# A minibinder for a Parasutterella phage tail assembly protein

The target was a phage tail assembly protein from Parasutterella, possibly a single domain of it.

Target sequence: MELVYPLKFGEETITNIEFKRPKQKLIRKLGYPFALKEDGEVRFFPDIVARYISELAALPMSVVDEMDAEDVLSASAEIVSFFGKDRPMVS

Starting minibinder: SLRAIFEFARNQYNFASRLLISELREMAEGEAEDAEDEEESRKFVKDLKKHLAFLDRFIKRLAKKLQ

Predicted structure:
Amino acid sequence: MELVYPLKFGEETITNIEFKRPKQKLIRKLGYPFALKEDGEVRFFPDIVARYISELAALPMSVVDEMDAEDVLSASAEIVSFFGKDRPMVS
Amino acid sequence: SLRAIFEFARNQYNFASRLLISELREMAEGEAEDAEDEEESRKFVKDLKKHLAFLDRFIKRLAKKLQ
Repeated sequence: MELVYPLKFGEETITNIEFKRPKQKLIRKLGYPFALKEDGEVRFFPDIVARYISELAALPMSVVDEMDAEDVLSASAEIVSFFGKDRPMVS
Repeated sequence: SLRAIFEFARNQYNFASRLLISELREMAEGEAEDAEDEEESRKFVKDLKKHLAFLDRFIKRLAKKLQ
């Protein structure tokens, strides 16, 4: 995933992050990062999503906390895709 | 679209079902490291069963709308 707003990590600039797939133990530990509402919309839990980004991209939470909201939303979408093949409400 | 929501819900059901079956198998085989891990597994199973129950109702409701 390419970042719209690059991150600083020490002297480094991060322009791209890659997510590994979550193993079952991680899902058990962190819980589901989203909920499916009665109307079919997906609601993300921001604090859980941040933990998934940190674990799956191997980034410190302090770096994840500096991510732009647009990039967090994109990351949320990628993370949700690990819980199945397709998404409802795809436009 | 309503069809896309239906397919997503079915995919979520299948994924959660596989997690539940895998977790139950691990518990039956005594794979837990300690009592804390075992309690974590029981909570996860309970949460997965609730999630699956919701998905089952939701999928059935959507299937009727798609008739």

Every structure and binding outcome here came from prediction, and none was measured.

## The two binder helices

The first variant changed asparagine 11 to arginine, glutamate 40 to aspartate, phenylalanine 44 to isoleucine and phenylalanine 54 to glutamine. Predicted binding was sharply reduced, and the binder could not be placed reliably. In its second helix, Phe44 had rested on target Ile27 and Arg28, and Phe54 on target Leu36 and Glu38. Losing both rings may have mattered, but four simultaneous mutations obscured the cause.

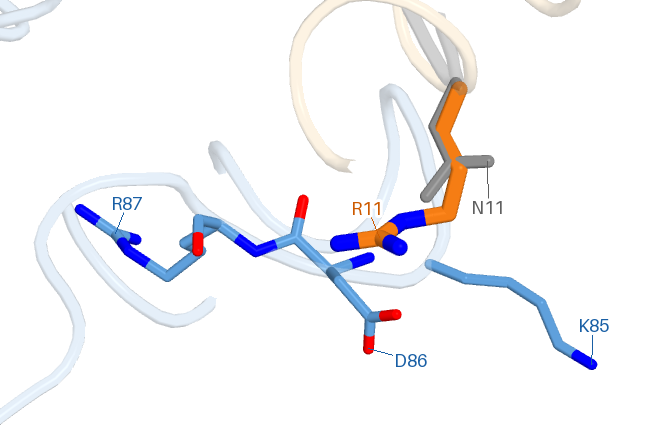
Asparagine 11 to arginine, overlaid on the earlier pose near target Lys85, Asp86 and Arg87, with the old side chain gray, the new one orange and target residues blue. Dashes in these pictures mark polar contacts in a single prediction; only those that persist from model to model count as bonds in the text.

Changing glutamine 12 to tyrosine, phenylalanine 15 to tyrosine, glutamate 33 to aspartate and serine 41 to glutamine gave a large predicted loss, with no dependable pose. In the first helix, Gln12 had packed against target Phe34 and Phe83 and hydrogen-bonded to the Phe83 backbone, while Phe15 lay on target Ile27 and Phe83. The other two positions had only grazed the target.

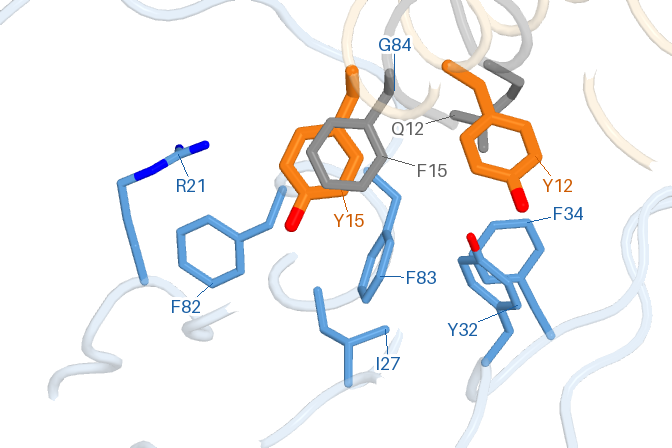
Glutamine 12 and phenylalanine 15, each to tyrosine, near target Ile27, Phe34 and Phe83.

## Around target Gln24 and Arg28

Together, glutamate 26 to methionine, methionine 27 to glutamine and glutamate 40 to aspartate were computed to be favorable. Position 26 gave up its salt bridge with target Arg28, but Asp40 settled against that arginine, and binder Leu19 gained a backbone hydrogen bond to target Gln24. Position 27 had no lasting contact either way. No single mutation could be credited, and all three entered the baseline.

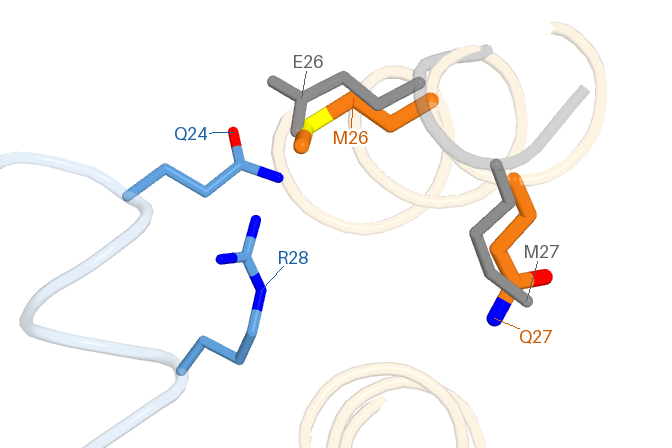
Glutamate 26 to methionine and methionine 27 to glutamine, with target Gln24 and Arg28.

With glutamate 23 to serine, predicted binding was reduced. Serine kept the first helix's hydrogen bond to target Gln24 but, being short and neutral, could not form the salt bridge to Arg28. Binder Asp37 paired with the arginine instead, apparently too little compensation as contacts from Gln12, Phe15 and Leu19 fell away.

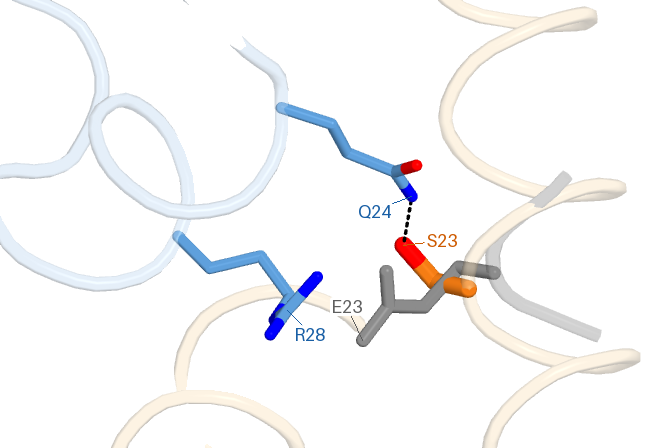
Glutamate 23 to serine beside target Gln24 and Arg28.

## The target's Phe83 loop and Glu38 edge

Shortening glutamine 12 to asparagine brought a large predicted loss. The amide still bonded to the target's Phe83 backbone and added a hydrogen bond to Tyr32, but it no longer packed on Phe34, and binder Phe8 shifted its contacts. Glutamine's extra carbon may let it bond and pack without disturbing its neighbors.

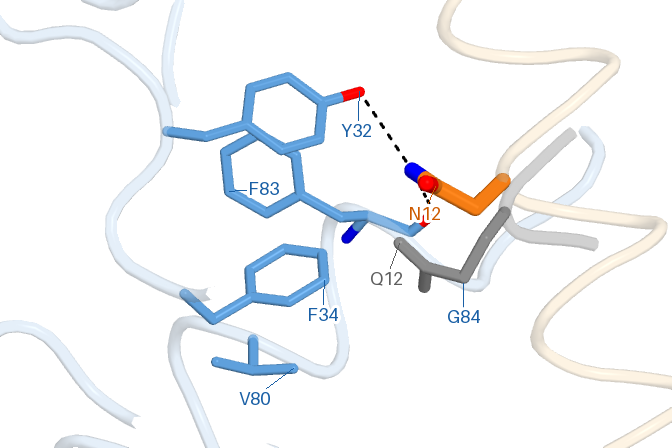
Glutamine 12 to asparagine among target Tyr32, Phe34 and Phe83.

A variant combining asparagine 11 to leucine, asparagine 14 to tyrosine and phenylalanine 58 to isoleucine was computed to be strongly unfavorable. Only Phe58, in the second helix, had made substantial contact, against target Leu36 and Gly40. With no trustworthy pose, the cause remained open.

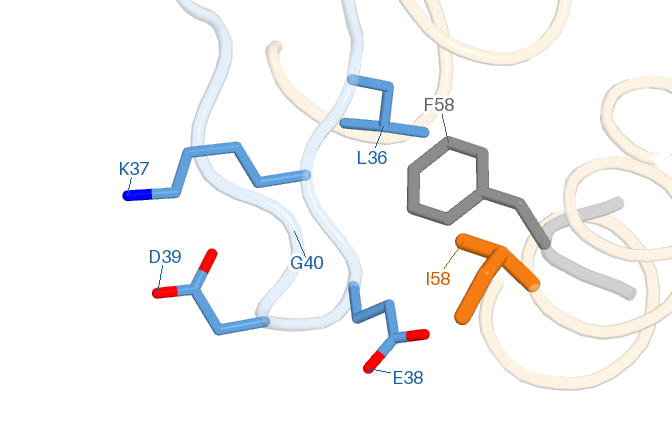
Phenylalanine 58 to isoleucine near target Leu36 and Gly40.

Swapping arginine 61 to lysine left predicted binding essentially unchanged, so the baseline kept arginine. From the second helix, Arg61 had formed a salt bridge with target Glu38 and a hydrogen bond to its backbone. Lysine only brushed that residue, suggesting that these bonds added little.

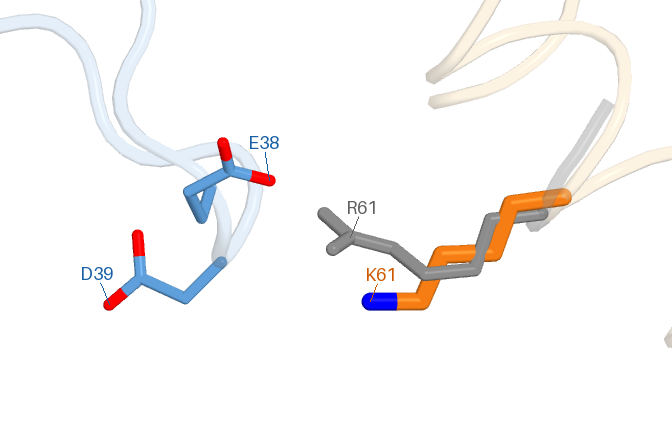
Arginine 61 to lysine beside target Glu38 and Asp39.

Predicted binding was greatly reduced by glutamine 12 to isoleucine, arginine 18 to leucine, leucine 19 to phenylalanine and phenylalanine 44 to histidine together. No convincing complex emerged. Three interface positions had changed at once, including Leu19, which had packed on target Gln24 and Ile27.

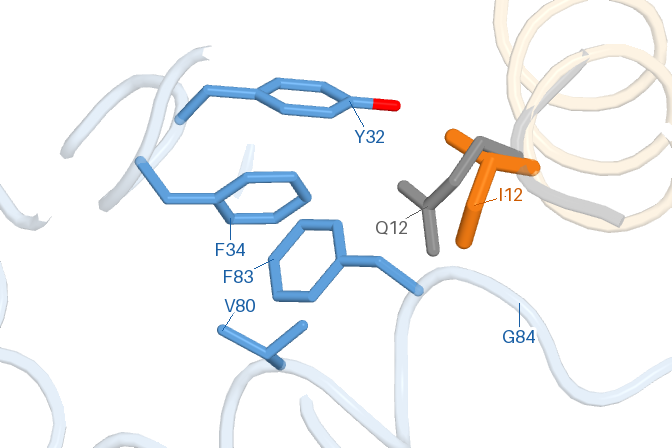
Glutamine 12 to isoleucine, overlaid on the earlier pose near target Phe34 and Phe83.

On its own, glutamine 12 to isoleucine also produced a large predicted loss and no reliable pose, so it could have sufficed to explain the previous result. Isoleucine branches close to the backbone and cannot hydrogen-bond through its side chain, which probably made it a poor partner for the target's Phe83 loop.

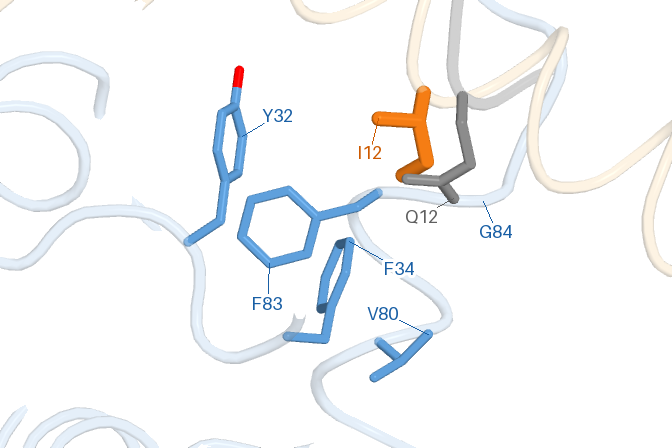
Glutamine 12 to isoleucine with target Tyr32, Phe34 and Phe83.

## The target's Ile27 patch and its neighbors

Glutamate 23 to alanine, aspartate 40 to tyrosine and histidine 51 to tyrosine were jointly computed to be highly unfavorable, leaving the binder's position uncertain. The variant removed two acids beside target Arg28 and enlarged the residue resting on target Tyr32. Losing charge complementarity was one plausible cause.

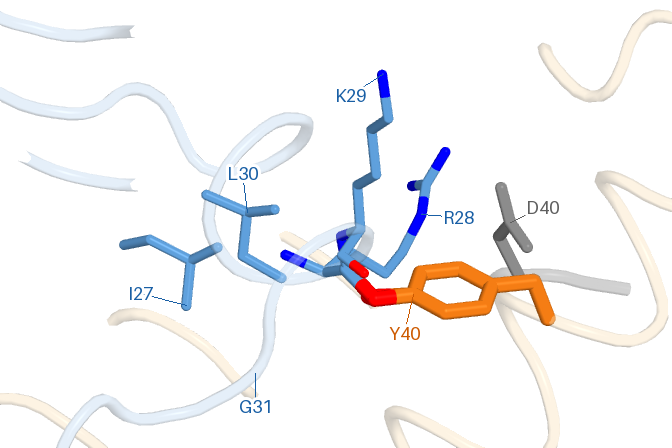
Aspartate 40 to tyrosine near target Arg28 and Lys29.

Mutating phenylalanine 44 to tyrosine gave a predicted loss. The ring stayed on target Ile27 and Arg28 and gained a hydrogen bond to Gln24. However, binder Ser22 lost its own bond to Gln24, and Phe8 and Gln12 lost packing on target Val80 and Phe83, respectively. The added hydroxyl seemed to compete with an existing interaction.

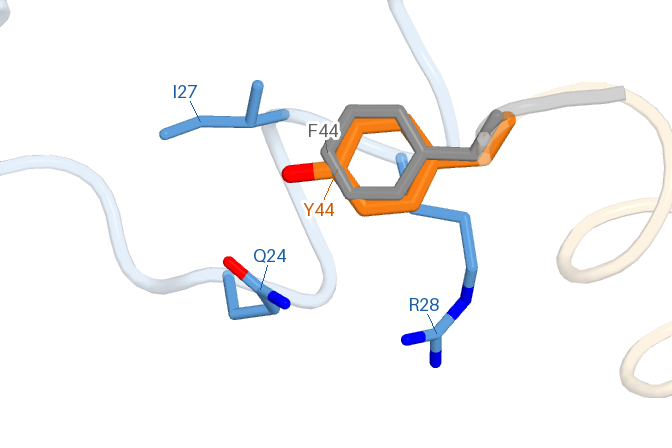
Phenylalanine 44 to tyrosine against target Gln24, Ile27 and Arg28.

The next variant carried glutamine 12 to phenylalanine, asparagine 14 to arginine, phenylalanine 15 to methionine and phenylalanine 54 to methionine. Predicted binding was steeply reduced, with no credible pose. It removed Gln12's hydrogen bond to the target backbone along with two interface rings, and their effects could not be separated.

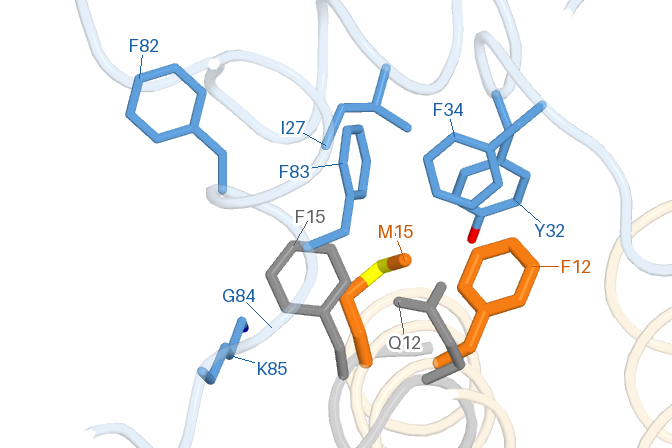
Glutamine 12 to phenylalanine and phenylalanine 15 to methionine near target Ile27, Phe34 and Phe83.

A large predicted loss followed glutamine 12 to aspartate, arginine 18 to methionine and phenylalanine 44 to tyrosine. The complex was too uncertain to inspect. Tyr44 alone had cost less and Arg18 had made no consistent target contact, so suspicion fell on Asp12, a short, charged side chain beside the target's Phe34 and Phe83.

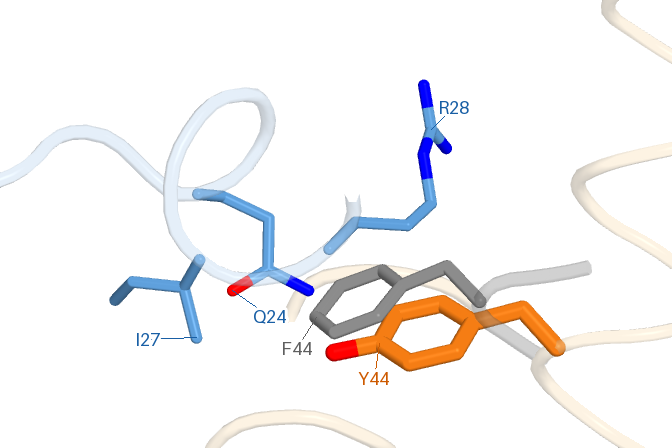
Phenylalanine 44 to tyrosine with target Gln24, Ile27 and Arg28.

Serine 41 to leucine, phenylalanine 44 to glutamine and phenylalanine 54 to valine were computed to be very unfavorable as a set. The binder found no dependable placement, perhaps because it had again lost the rings covering target Ile27 and Leu36.

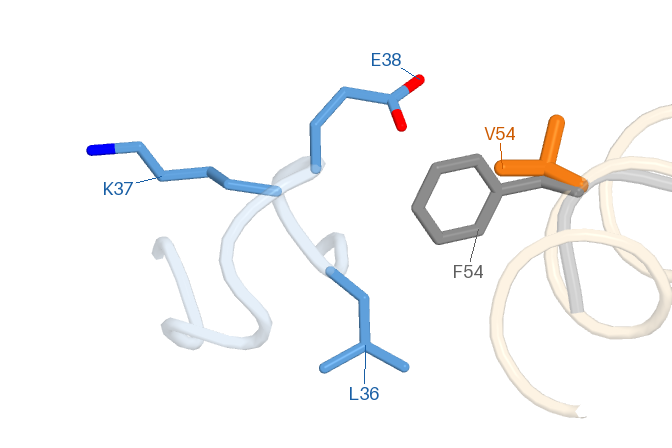
Phenylalanine 54 to valine, overlaid on the earlier pose by target Leu36, Lys37 and Glu38.

With phenylalanine 44 to glutamate alone, predicted binding was drastically reduced and no clear pose remained. An acid might seem a natural partner for target Arg28, but this position also covered Ile27. Together with the tyrosine result, this suggested that the site preferred a nonpolar ring.

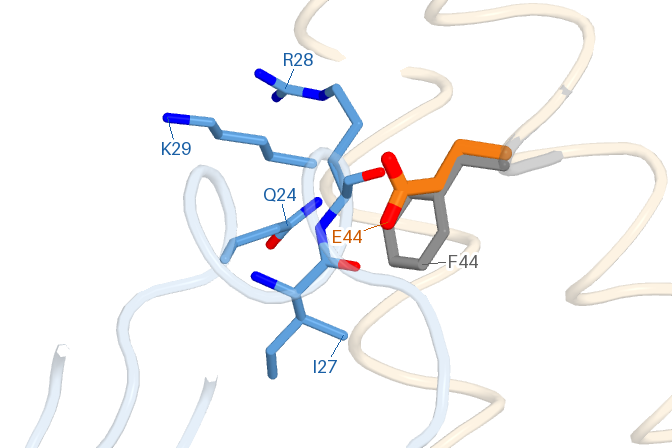
Phenylalanine 44 to glutamate, overlaid on the earlier pose near target Ile27 and Arg28.

## Along target Leu36 and Tyr32

The single mutation of phenylalanine 54 to glutamine caused a large predicted loss. The ring had packed on target Leu36 and Glu38, whereas glutamine held no lasting contact, and binder Arg61 lost its salt bridge. Since that bridge had seemed dispensable, the missing hydrophobic packing was the likelier cause.

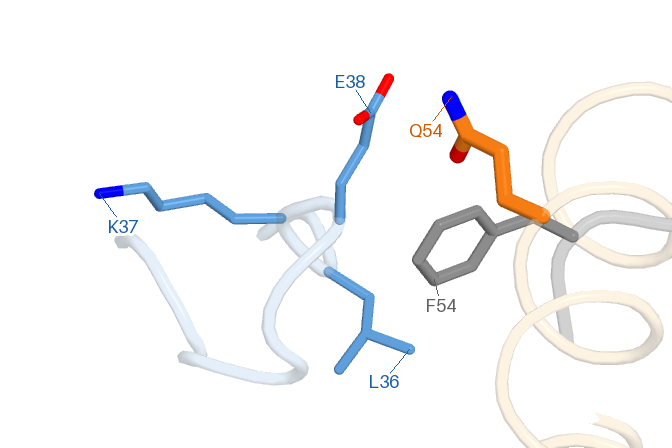
Phenylalanine 54 to glutamine beside target Leu36, Lys37 and Glu38.

One helical turn along, phenylalanine 58 to leucine yielded a predicted gain and joined the baseline. Leucine only skimmed target Leu36, Lys37, Glu38 and Gly40, where the ring had packed on Leu36 and Gly40. Meanwhile, binder Ile5 reached target Gly40 and Phe54 reached Lys37, so the smaller side chain may have let its neighbors sit closer.

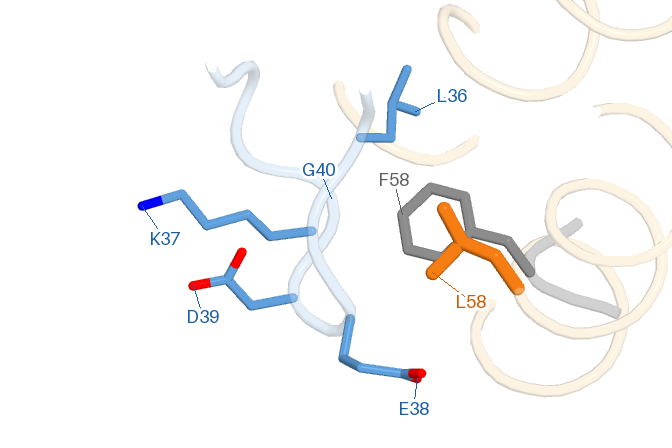
Phenylalanine 58 to leucine along target Leu36 through Gly40.

After histidine 51 to asparagine, predicted binding was about unchanged, and the baseline retained histidine. This second-helix position largely let go of target Tyr32, while binder Leu19 picked up contact with that ring, possibly offsetting the change.

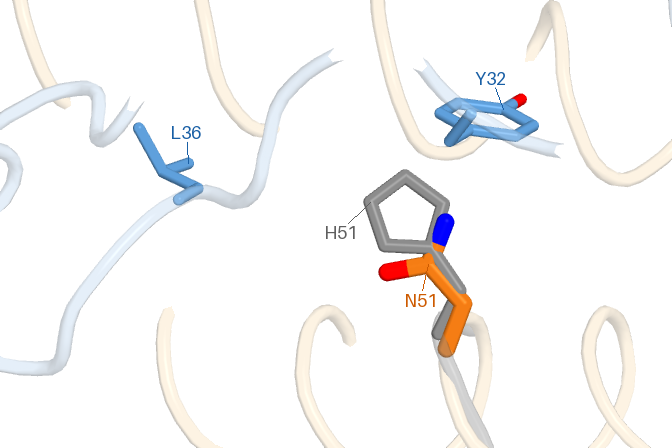
Histidine 51 to asparagine near target Tyr32 and Leu36.

## Target Lys85 and the binder's loop

Asparagine 11 to aspartate, phenylalanine 15 to tyrosine, alanine 32 to isoleucine and alanine 35 to glutamate improved predicted binding, and all four were kept. Asn11 had only grazed target Gly84 and Lys85, but Asp11 packed on both and hydrogen-bonded to the Lys85 backbone. Tyr15 stayed on target Phe83 and Gly84 while leaving Ile27. From the binder's loop, Ile32 reached target Arg28 as Met26 lost contact with it, and Glu35 made no steady contact. The new contacts offered a plausible explanation, though no mutation was tested alone.

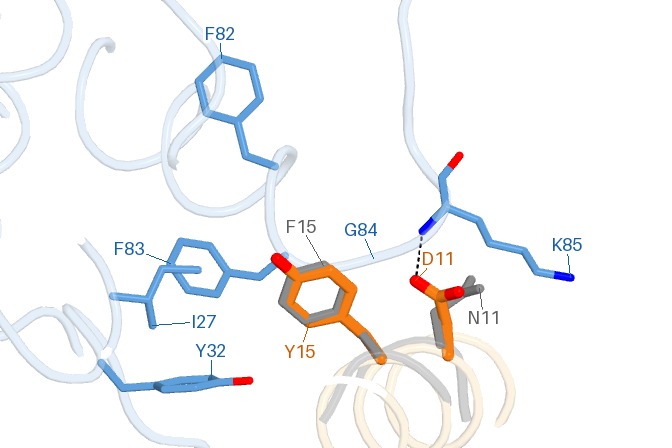
Asparagine 11 to aspartate and phenylalanine 15 to tyrosine near target Phe83, Gly84 and Lys85.

## What the target wants

That last variant was the best overall, with a confidently modelled interface and predicted binding greatly improved over the start.

Final minibinder: SLRAIFEFARDQYNYASRLLISELRMQAEGEIEDEEDEEDSRKFVKDLKKHLAFLDRLIKRLAKKLQ

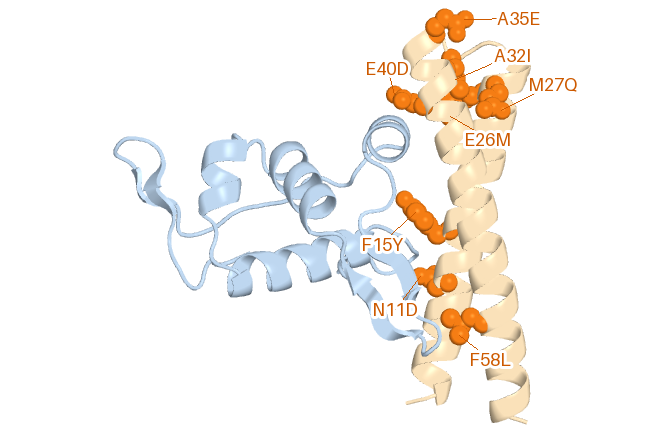
The final complex, with the target pale blue, the binder pale orange and side chains that differ from the start as orange spheres.

The predictions favored three binder anchors: Gln12, packing on target Phe34 while bonding to the Phe83 backbone; Phe44, covering target Ile27 and Arg28; and Phe54, on target Leu36. They also favored Glu23 opposite target Arg28, and leucine over phenylalanine at binder position 58. Binder Phe8 and Leu19 supplied further packing in the models, though neither was tested alone.

Asp11, Tyr15, Ile32 and Asp40 were supported only within combinations, while positions 51 and 61 tolerated the replacements tried singly. The predictions argued against shortening Gln12 or making it hydrophobic, removing the charge at 23, and putting polar groups at 44 or 54, even where the change offered a new hydrogen bond.